A tryptophan on a surface loop marks one side of the binding site on this target, an acylphosphatase from Bacillota. Beside it, a glycine-rich loop leads into a helix bearing arginine and tyrosine side chains.

The target sequence is: MRISCYAQASGRVQGVGFRYFVLREATQHGIGGWVRNCEDGSVQMLLQGEEEAVQLLLQRIREGTVWIQVENLTVQYPDNDTVPQEREFSIRY

The starting design, an 87-residue minibinder, is: HEHEHEHEHEREREKVLRFAKLIDEQPDPHGPEFIEPMMKVFDEIYKKNLSPEQIIEFVEKIKEEVPEEQKEKLEQLLEKLRKEEAQ

In silico complex, binder last:
């Protein structure tokens, strides 16, 4: 089942390659959407794809890396029909 | 001696974080051909826990493998990284 997920990550998430990490993981798993840095230091994203793939990506985001430390991740699941569909995954500025 | 190693690793980690910020802030290329080198750099940093010197060496290696138009941009990044390392 295809879903849309808005997520917002906080912690050590800007200036550590987090947007590139999400881009690589999303692209490899056929997830569309976008990721962007927010002025408050958090990172917002839209993740669109098969439910299992989106949930796995969220788990990888929560795990982070040596340098990426997600201290809080909030998620929302709007109705997929109400969210513009993205053909691919991109970094927004 | 173990405390000294831990302090040295923390200072090195801080420099690696400053390197990561410089790499992350590179101008947005409007196509995937420019993003892929940056993804390779971050992938290597995260998987191998590279030191500042090793990061510079890896970016130099990536520069040799990319098309000429990307080489100039990677050289500009290298100049920033070398300046940061000298601090």

All structures and changes in binding described here are computed, and none is confirmed by measurement.

The binder meets the site with its first two helices. Each step mutates the running best, initially the starting design, and only a predicted improvement is carried forward. Target residues are always identified as such; all others belong to the binder.

Is it true or false that Phe42Trp + Asp43Glu strengthens binding? False: predicted binding is essentially unchanged. On the second helix, Trp42 lies against the target's Val16, Gly17 and Tyr20 just as phenylalanine does, and Glu43 preserves the salt bridge to target Arg24. The larger ring and longer acid both appear to fit, but neither finds a new partner.

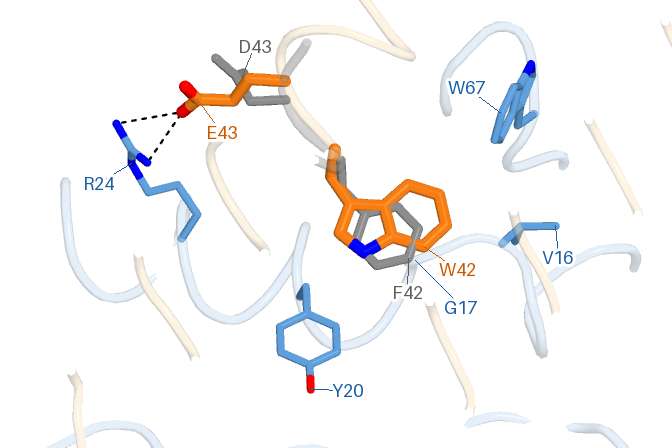
Phe42Trp + Asp43Glu, with old side chains in gray, new ones in orange, and target Val16, Gly17, Tyr20, Arg24 and Trp67 in blue. The close-ups each come from a single predicted structure, whose polar contacts are dashed; only those that persist from model to model count as bonds in the text.

What is Arg13Met likely to do to binding? Likely nothing, according to the prediction. Arg13, on the first helix, rests against target Trp67, whereas methionine only grazes that ring. Loosening this contact seems to cost little in the starting design.

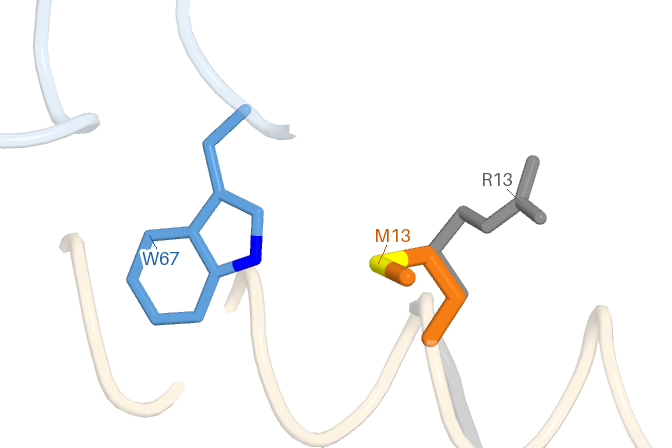
Arg13Met, shown with target Trp67.

If the budget covers only variants that improve binding, does Phe42Tyr + Tyr46Phe qualify? It doesn't; predicted binding goes down. The variant cannot be placed reliably on the target, so only the old contacts offer clues. Tyr46 hydrogen-bonds to the backbone of target Val16 and sits against target Thr65, Trp67 and Ile68. The mutations remove its hydroxyl and add one to the already packed ring at 42, and either change could be responsible.

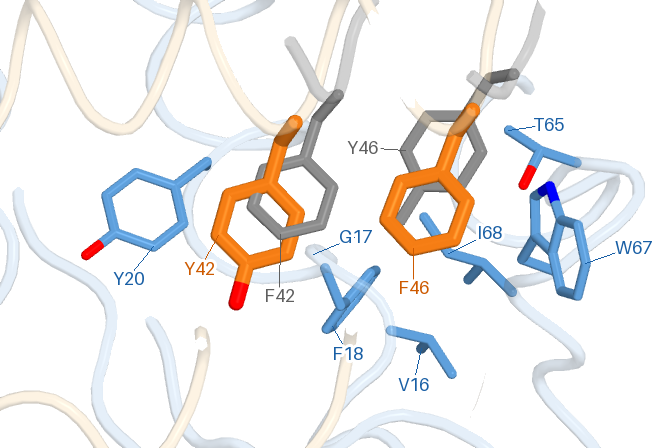
Phe42Tyr + Tyr46Phe among target residues including Val16, Tyr20, Thr65, Trp67 and Ile68.

Would Ala20Met be preferred over the running best for engaging the target? Yes, it is predicted to bind far better, and it becomes the running best. Ala20, on the first helix, scarcely reaches target Gly15, while methionine extends to the target's Val16 and Trp67. Its flexible, nonpolar chain probably fills space between the two target loops and shields hydrophobic surface from water. Elsewhere, Lys21 stops packing against target Gly15, and Pro29 replaces Asp28 against target Tyr93.

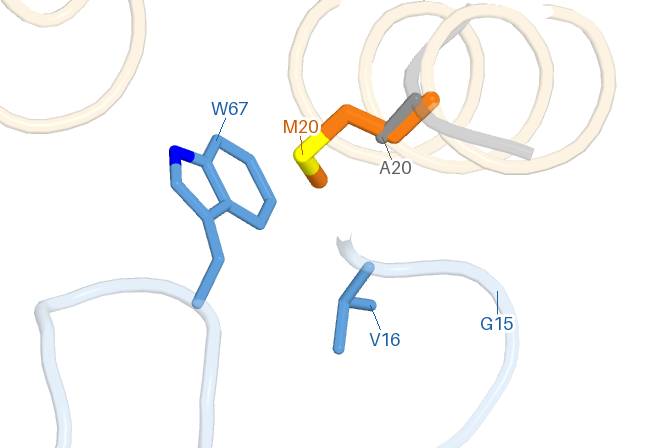
Ala20Met beside target Gly15, Val16 and Trp67.

Does Gln26Phe + Asp43Glu still hold onto the target as well as before? Yes, and the modelled hold is better, so both mutations are carried forward. Gln26 has no steady partner on the target, while Phe26 brushes target Tyr20. Glu43 keeps the salt bridge to target Arg24 and, with its extra methylene, also lies against that residue. Either addition could help, and this step cannot separate them.

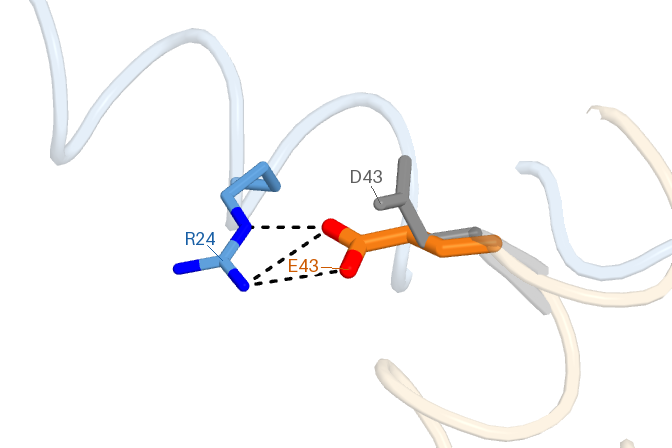
The Asp43Glu mutation with target Arg24.

True or false: does Asn49Trp strengthen binding? False; computed binding becomes far weaker. Asn49, in the loop after the second helix, lightly touches target Trp67, but tryptophan makes no lasting target contact. The binder shifts, separating Met39 from target Arg24 and Tyr46 from target Thr65. The bulky ring may disturb the binder's seating while offering nothing in return.

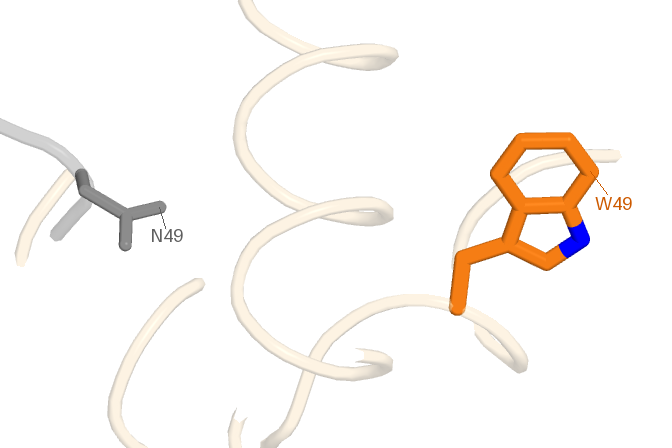
Asn49Trp, with the old binder laid onto the new pose and no target residue near enough to draw.

What is Phe26Val likely to do to binding? It is expected to diminish it. The shorter valine loses the glancing contact with target Tyr20. So faint a contact hardly explains the result alone; valine's branching near the backbone may also suit this end of the first helix poorly.

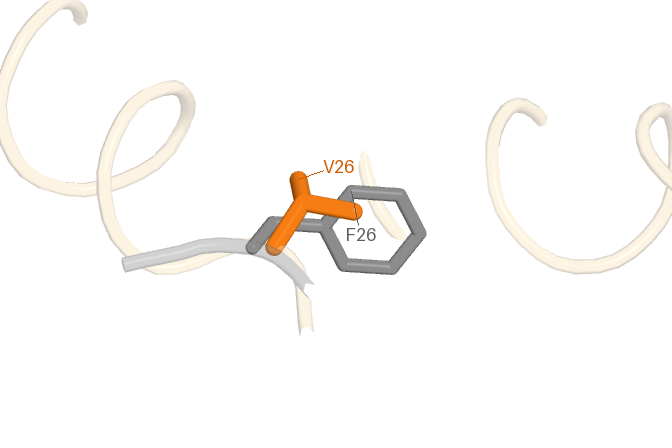
Phe26Val, with no target residue close enough to appear.

Does Arg13Met + Asn49Leu earn a place in a budget reserved for stronger binders? No, predicted binding falls steeply, and no dependable bound arrangement emerges. In the running best, Arg13 leans on target Trp67 but sits near the like charge of target Arg12, and Asn49 skims the same tryptophan. Arg13Met alone is neutral in the starting design, so suspicion falls on Leu49, though it is not tested separately.

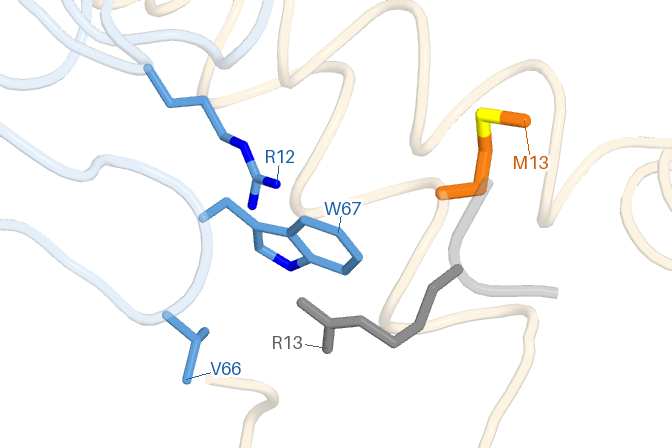
Arg13Met with target Arg12, Val66 and Trp67, the variant laid onto the earlier design's pose.

Would Leu17Asp + Met20Val be preferred over the running best? No, the running best binds far better in the prediction. Leu17 nestles against target Arg12 and Trp67, whereas aspartate hardly meets the arginine despite its opposite charge. Val20 keeps contact with target Val16 but no longer reaches the tryptophan. The binder shifts, Arg13 also leaves that ring, and Lys21 loses its backbone hydrogen bond to target Gly15. Stripping nonpolar cover from the tryptophan is a plausible cause.

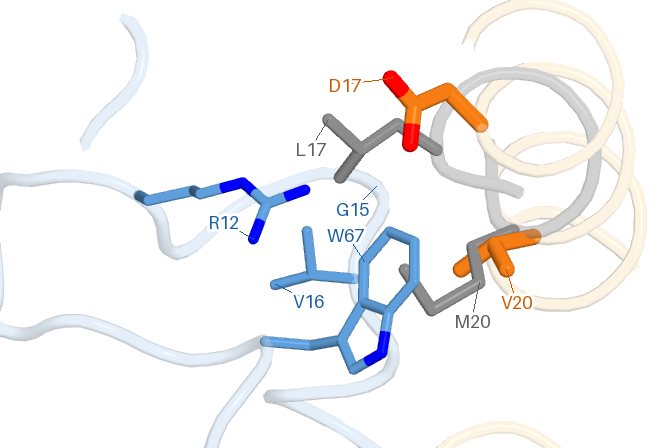
Leu17Asp + Met20Val with target Arg12, Gly15, Val16 and Trp67.

Does Met20Tyr hold onto the target as well as before? No, it is predicted to hold on far less well. Its position on the target is uncertain, so new contacts cannot be read. A rigid ring with a polar tip probably cannot follow methionine into the space by target Val16 and Trp67.

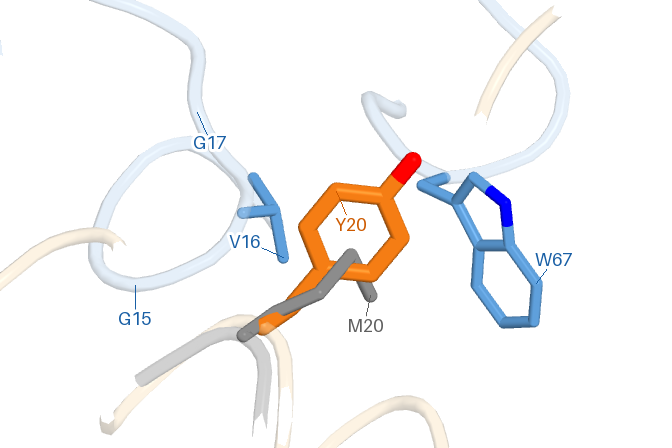
Met20Tyr with target Gly15, Val16, Gly17 and Trp67.

Is it true that Met20Lys strengthens binding? No; modelled binding is much weaker, and the complex has no trustworthy arrangement. Lysine resembles methionine in reach and flexibility but ends in a charge. Removing water from that charge beside the target's nonpolar Val16 and Trp67 would likely be costly.

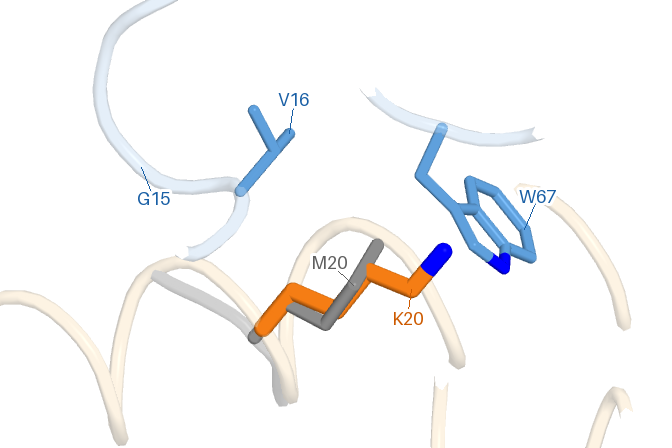
Met20Lys, laid onto the earlier design's pose, with target Gly15, Val16 and Trp67.

What is Leu17Phe + Asp24Leu likely to do to binding? The prediction is a large drop. Phe17 keeps leucine's partners and adds target Val16. Asp24, on the first helix, hydrogen-bonds to the backbone of target Gly15 and Gly17 and forms a salt bridge with target Arg19; Leu24 merely rests against target Gly15 and Tyr20. Lys21 also loses its backbone bond to the target. The missing polar network is the likelier cause, although the mutations come together.

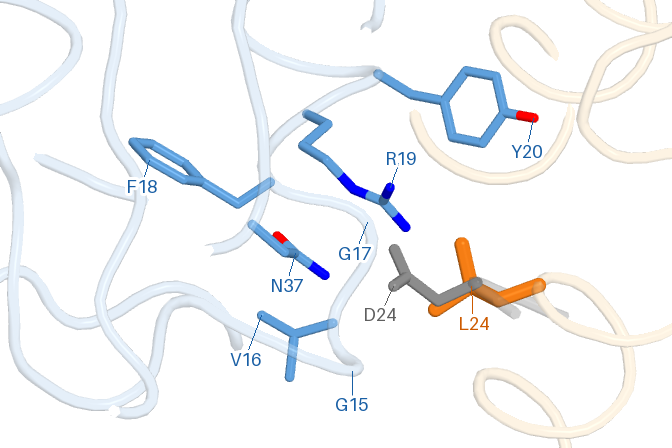
The Asp24Leu mutation with target Gly15 through Tyr20 and Asn37.

With funds only for improved binders, does Met20Ala + Glu43Asp qualify? It doesn't; computed binding drops sharply. Both positions return to their starting residues. Alanine gives up the packing against target Val16 and Trp67, Asp43 only just reaches target Arg24, and Arg13 comes off the tryptophan. The large effect of Ala20Met alone suggests that position 20 accounts for much of the loss.

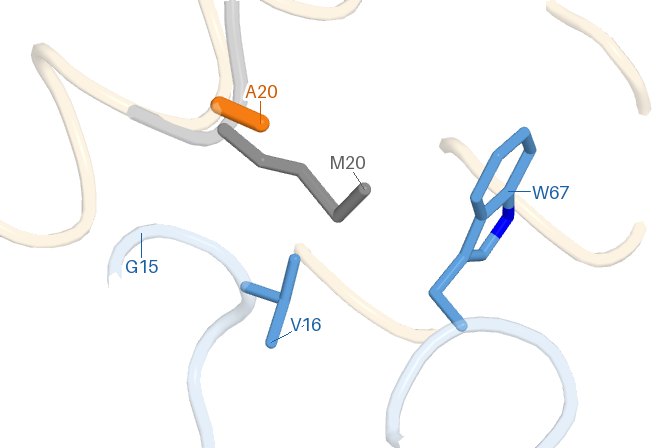
The Met20Ala mutation beside target Gly15, Val16 and Trp67.

Would Arg13Met + Pro29Lys be preferred for engaging the target? Yes, it is predicted to bind better and becomes the running best. Met13 stays against target Trp67 while removing a positive charge near target Arg12, which may relieve repulsion. Lys29 gives up proline's faint touch on target Tyr93 and finds no stable partner. Nearby, Asp24 and Pro27 gain contact with target Tyr20 as Met38 loses it, and Asp24 drops its hydrogen bond to target Gly15. Neither mutation can take sole credit, especially as Arg13Met alone is neutral in the starting design.

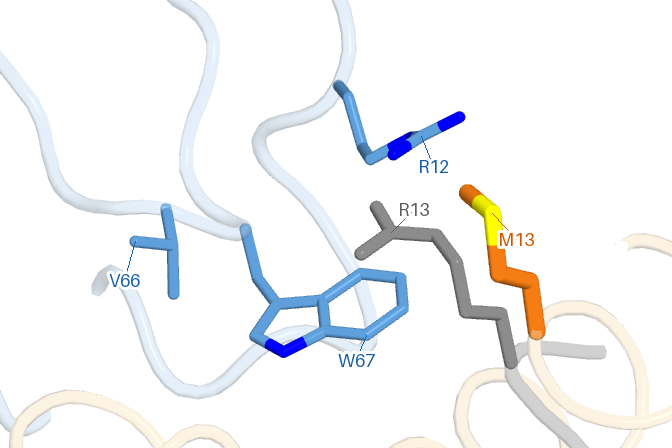
The Arg13Met mutation with target Arg12, Val66 and Trp67.

Does Leu17Met still hold onto the target as well as before? Yes, about equally well in the model, so leucine stays. Methionine keeps the contacts with target Arg12 and Trp67 and adds target Val16, while Asn49 loses a hydrogen bond to the tryptophan. The gain and loss may cancel, or both may be minor.

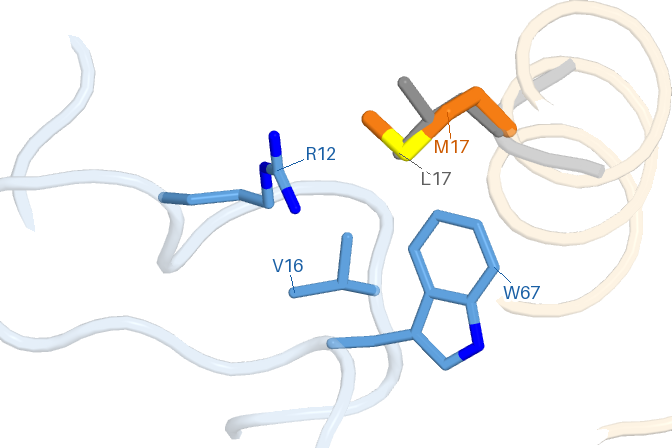
Leu17Met with target Arg12, Val16 and Trp67.

True or false: does Lys21Met strengthen binding? False; expected binding is about the same. Position 21 hydrogen-bonds to target Gly15 backbone to backbone, which methionine does too, so the side chain probably matters little. The bond from Asn49 to target Trp67 disappears again without evident cost.

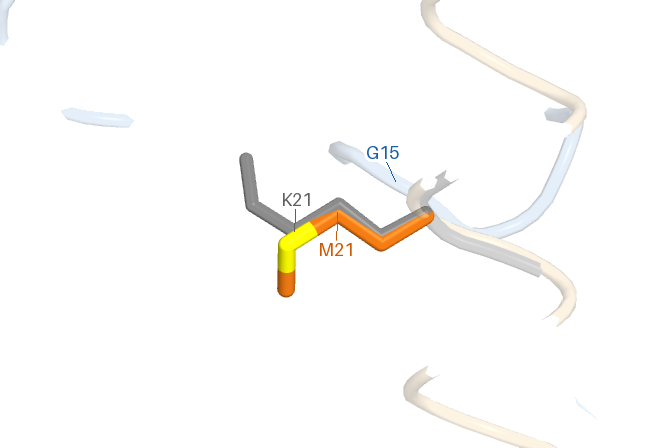
Lys21Met next to target Gly15.

What is Pro27Val + Met39Phe likely to do to binding? It is predicted to weaken it. Val27 meets target Tyr20 as proline does. On the second helix, Phe39 keeps target Tyr20 and Arg24 but trades target Leu23 for Phe21. Asp24 loses its backbone hydrogen bond to target Arg19, and Asp28 switches its hydrogen bond from target Tyr93 to Tyr20. This rearrangement may outweigh some new packing elsewhere, but the contacts single out neither mutation.

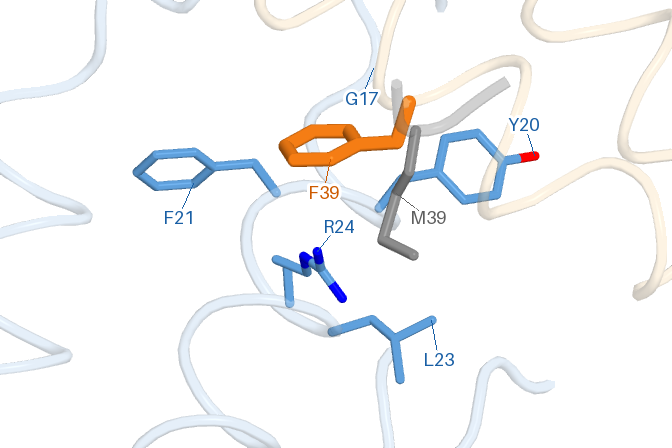
The Met39Phe mutation with target Gly17, Tyr20, Phe21, Leu23 and Arg24.

If only gains in binding are worth paying for, does Phe42Leu + Tyr46Arg qualify? It doesn't; predicted binding is flat. Leu42 keeps target Gly17 and Tyr20 but loses target Val16. Arg46 lies against target Phe21 and Thr65, giving up tyrosine's hydrogen bond and its packing with target Trp67 and Ile68. The contacts don't explain why this is tolerated when the subtler Phe42Tyr + Tyr46Phe, in an earlier design, is not.

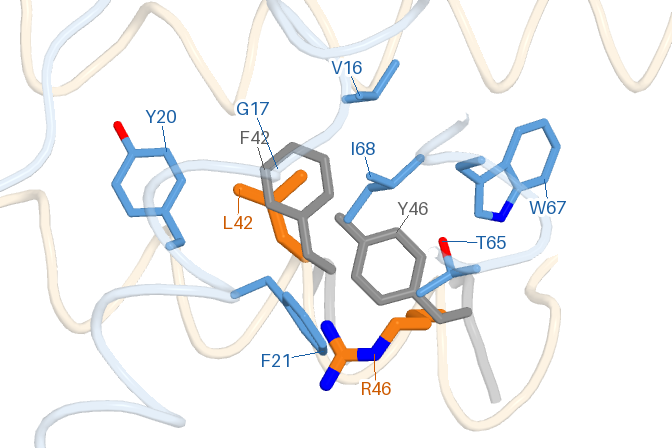
Phe42Leu + Tyr46Arg among target residues including Val16, Tyr20, Phe21, Thr65 and Trp67.

Would Asp24Met be preferred over the running best? No, its predicted binding is far worse, and it has no reliable placement on the target. Aspartate hydrogen-bonds to the backbone of target Gly17 and pairs with the charge of target Arg19. Methionine can replace neither role well, which suggests that this spot, where the target's loop enters its helix, needs a compact, negatively charged hydrogen-bond acceptor.

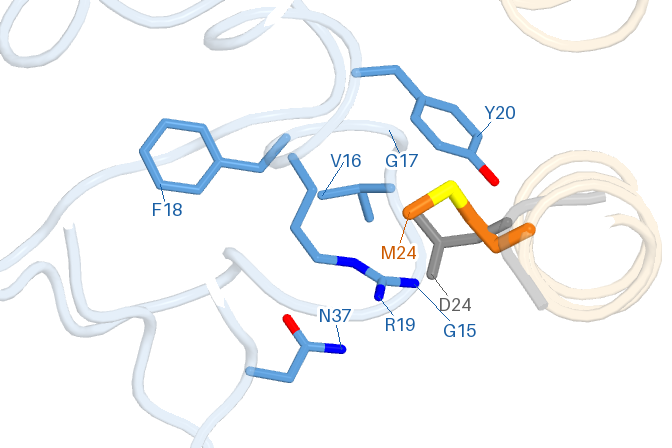
Asp24Met with target Gly15 through Tyr20 and Asn37.

The best design overall carries Arg13Met + Ala20Met + Gln26Phe + Pro29Lys + Asp43Glu. It is predicted to bind far better than the start, with a confidently modelled interface.

Its sequence is: HEHEHEHEHEREMEKVLRFMKLIDEFPDKHGPEFIEPMMKVFEEIYKKNLSPEQIIEFVEKIKEEVPEEQKEKLEQLLEKLRKEEAQ

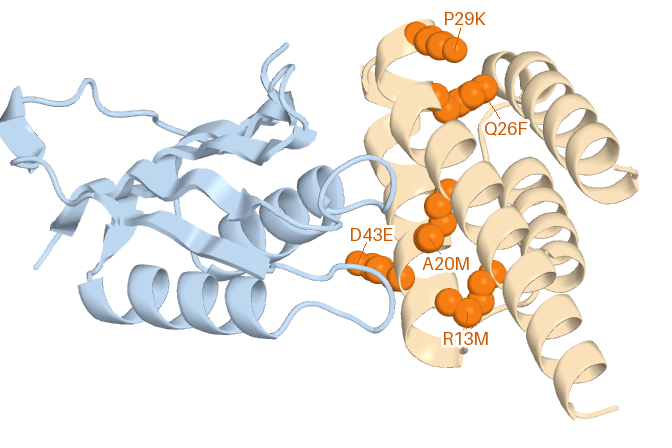
The whole final complex, with the target pale blue, the binder pale orange, and side chains that differ from the start as orange spheres.

Above all, the predictions favor methionine at 20 and aspartate at 24 on the first helix. Met20 supplies a long, flexible, nonpolar chain against target Val16 and Trp67, while Met13 and leucine or methionine at 17 add cover around that tryptophan. Asp24 engages the target's loop backbone and Arg19, supported by a backbone bond from position 21, where lysine and methionine serve equally.

On the second helix, the favored design sets Met39 against target Tyr20, Leu23 and Arg24, with an acid at 43 pairing with that arginine. Phe42 and Tyr46 pack broadly, though leucine and arginine together are tolerated there. At the rim of the site, phenylalanine is preferred to valine at 26.

The predictions argue against small, aromatic or positively charged residues at 20, nonpolar replacements at 24, and large hydrophobic residues at 49. Aspartate at 17 is also suspect, though it appears only in a pair. In these models, the target rewards well-fitted nonpolar packing around its tryptophan and an acid at its glycine-rich loop.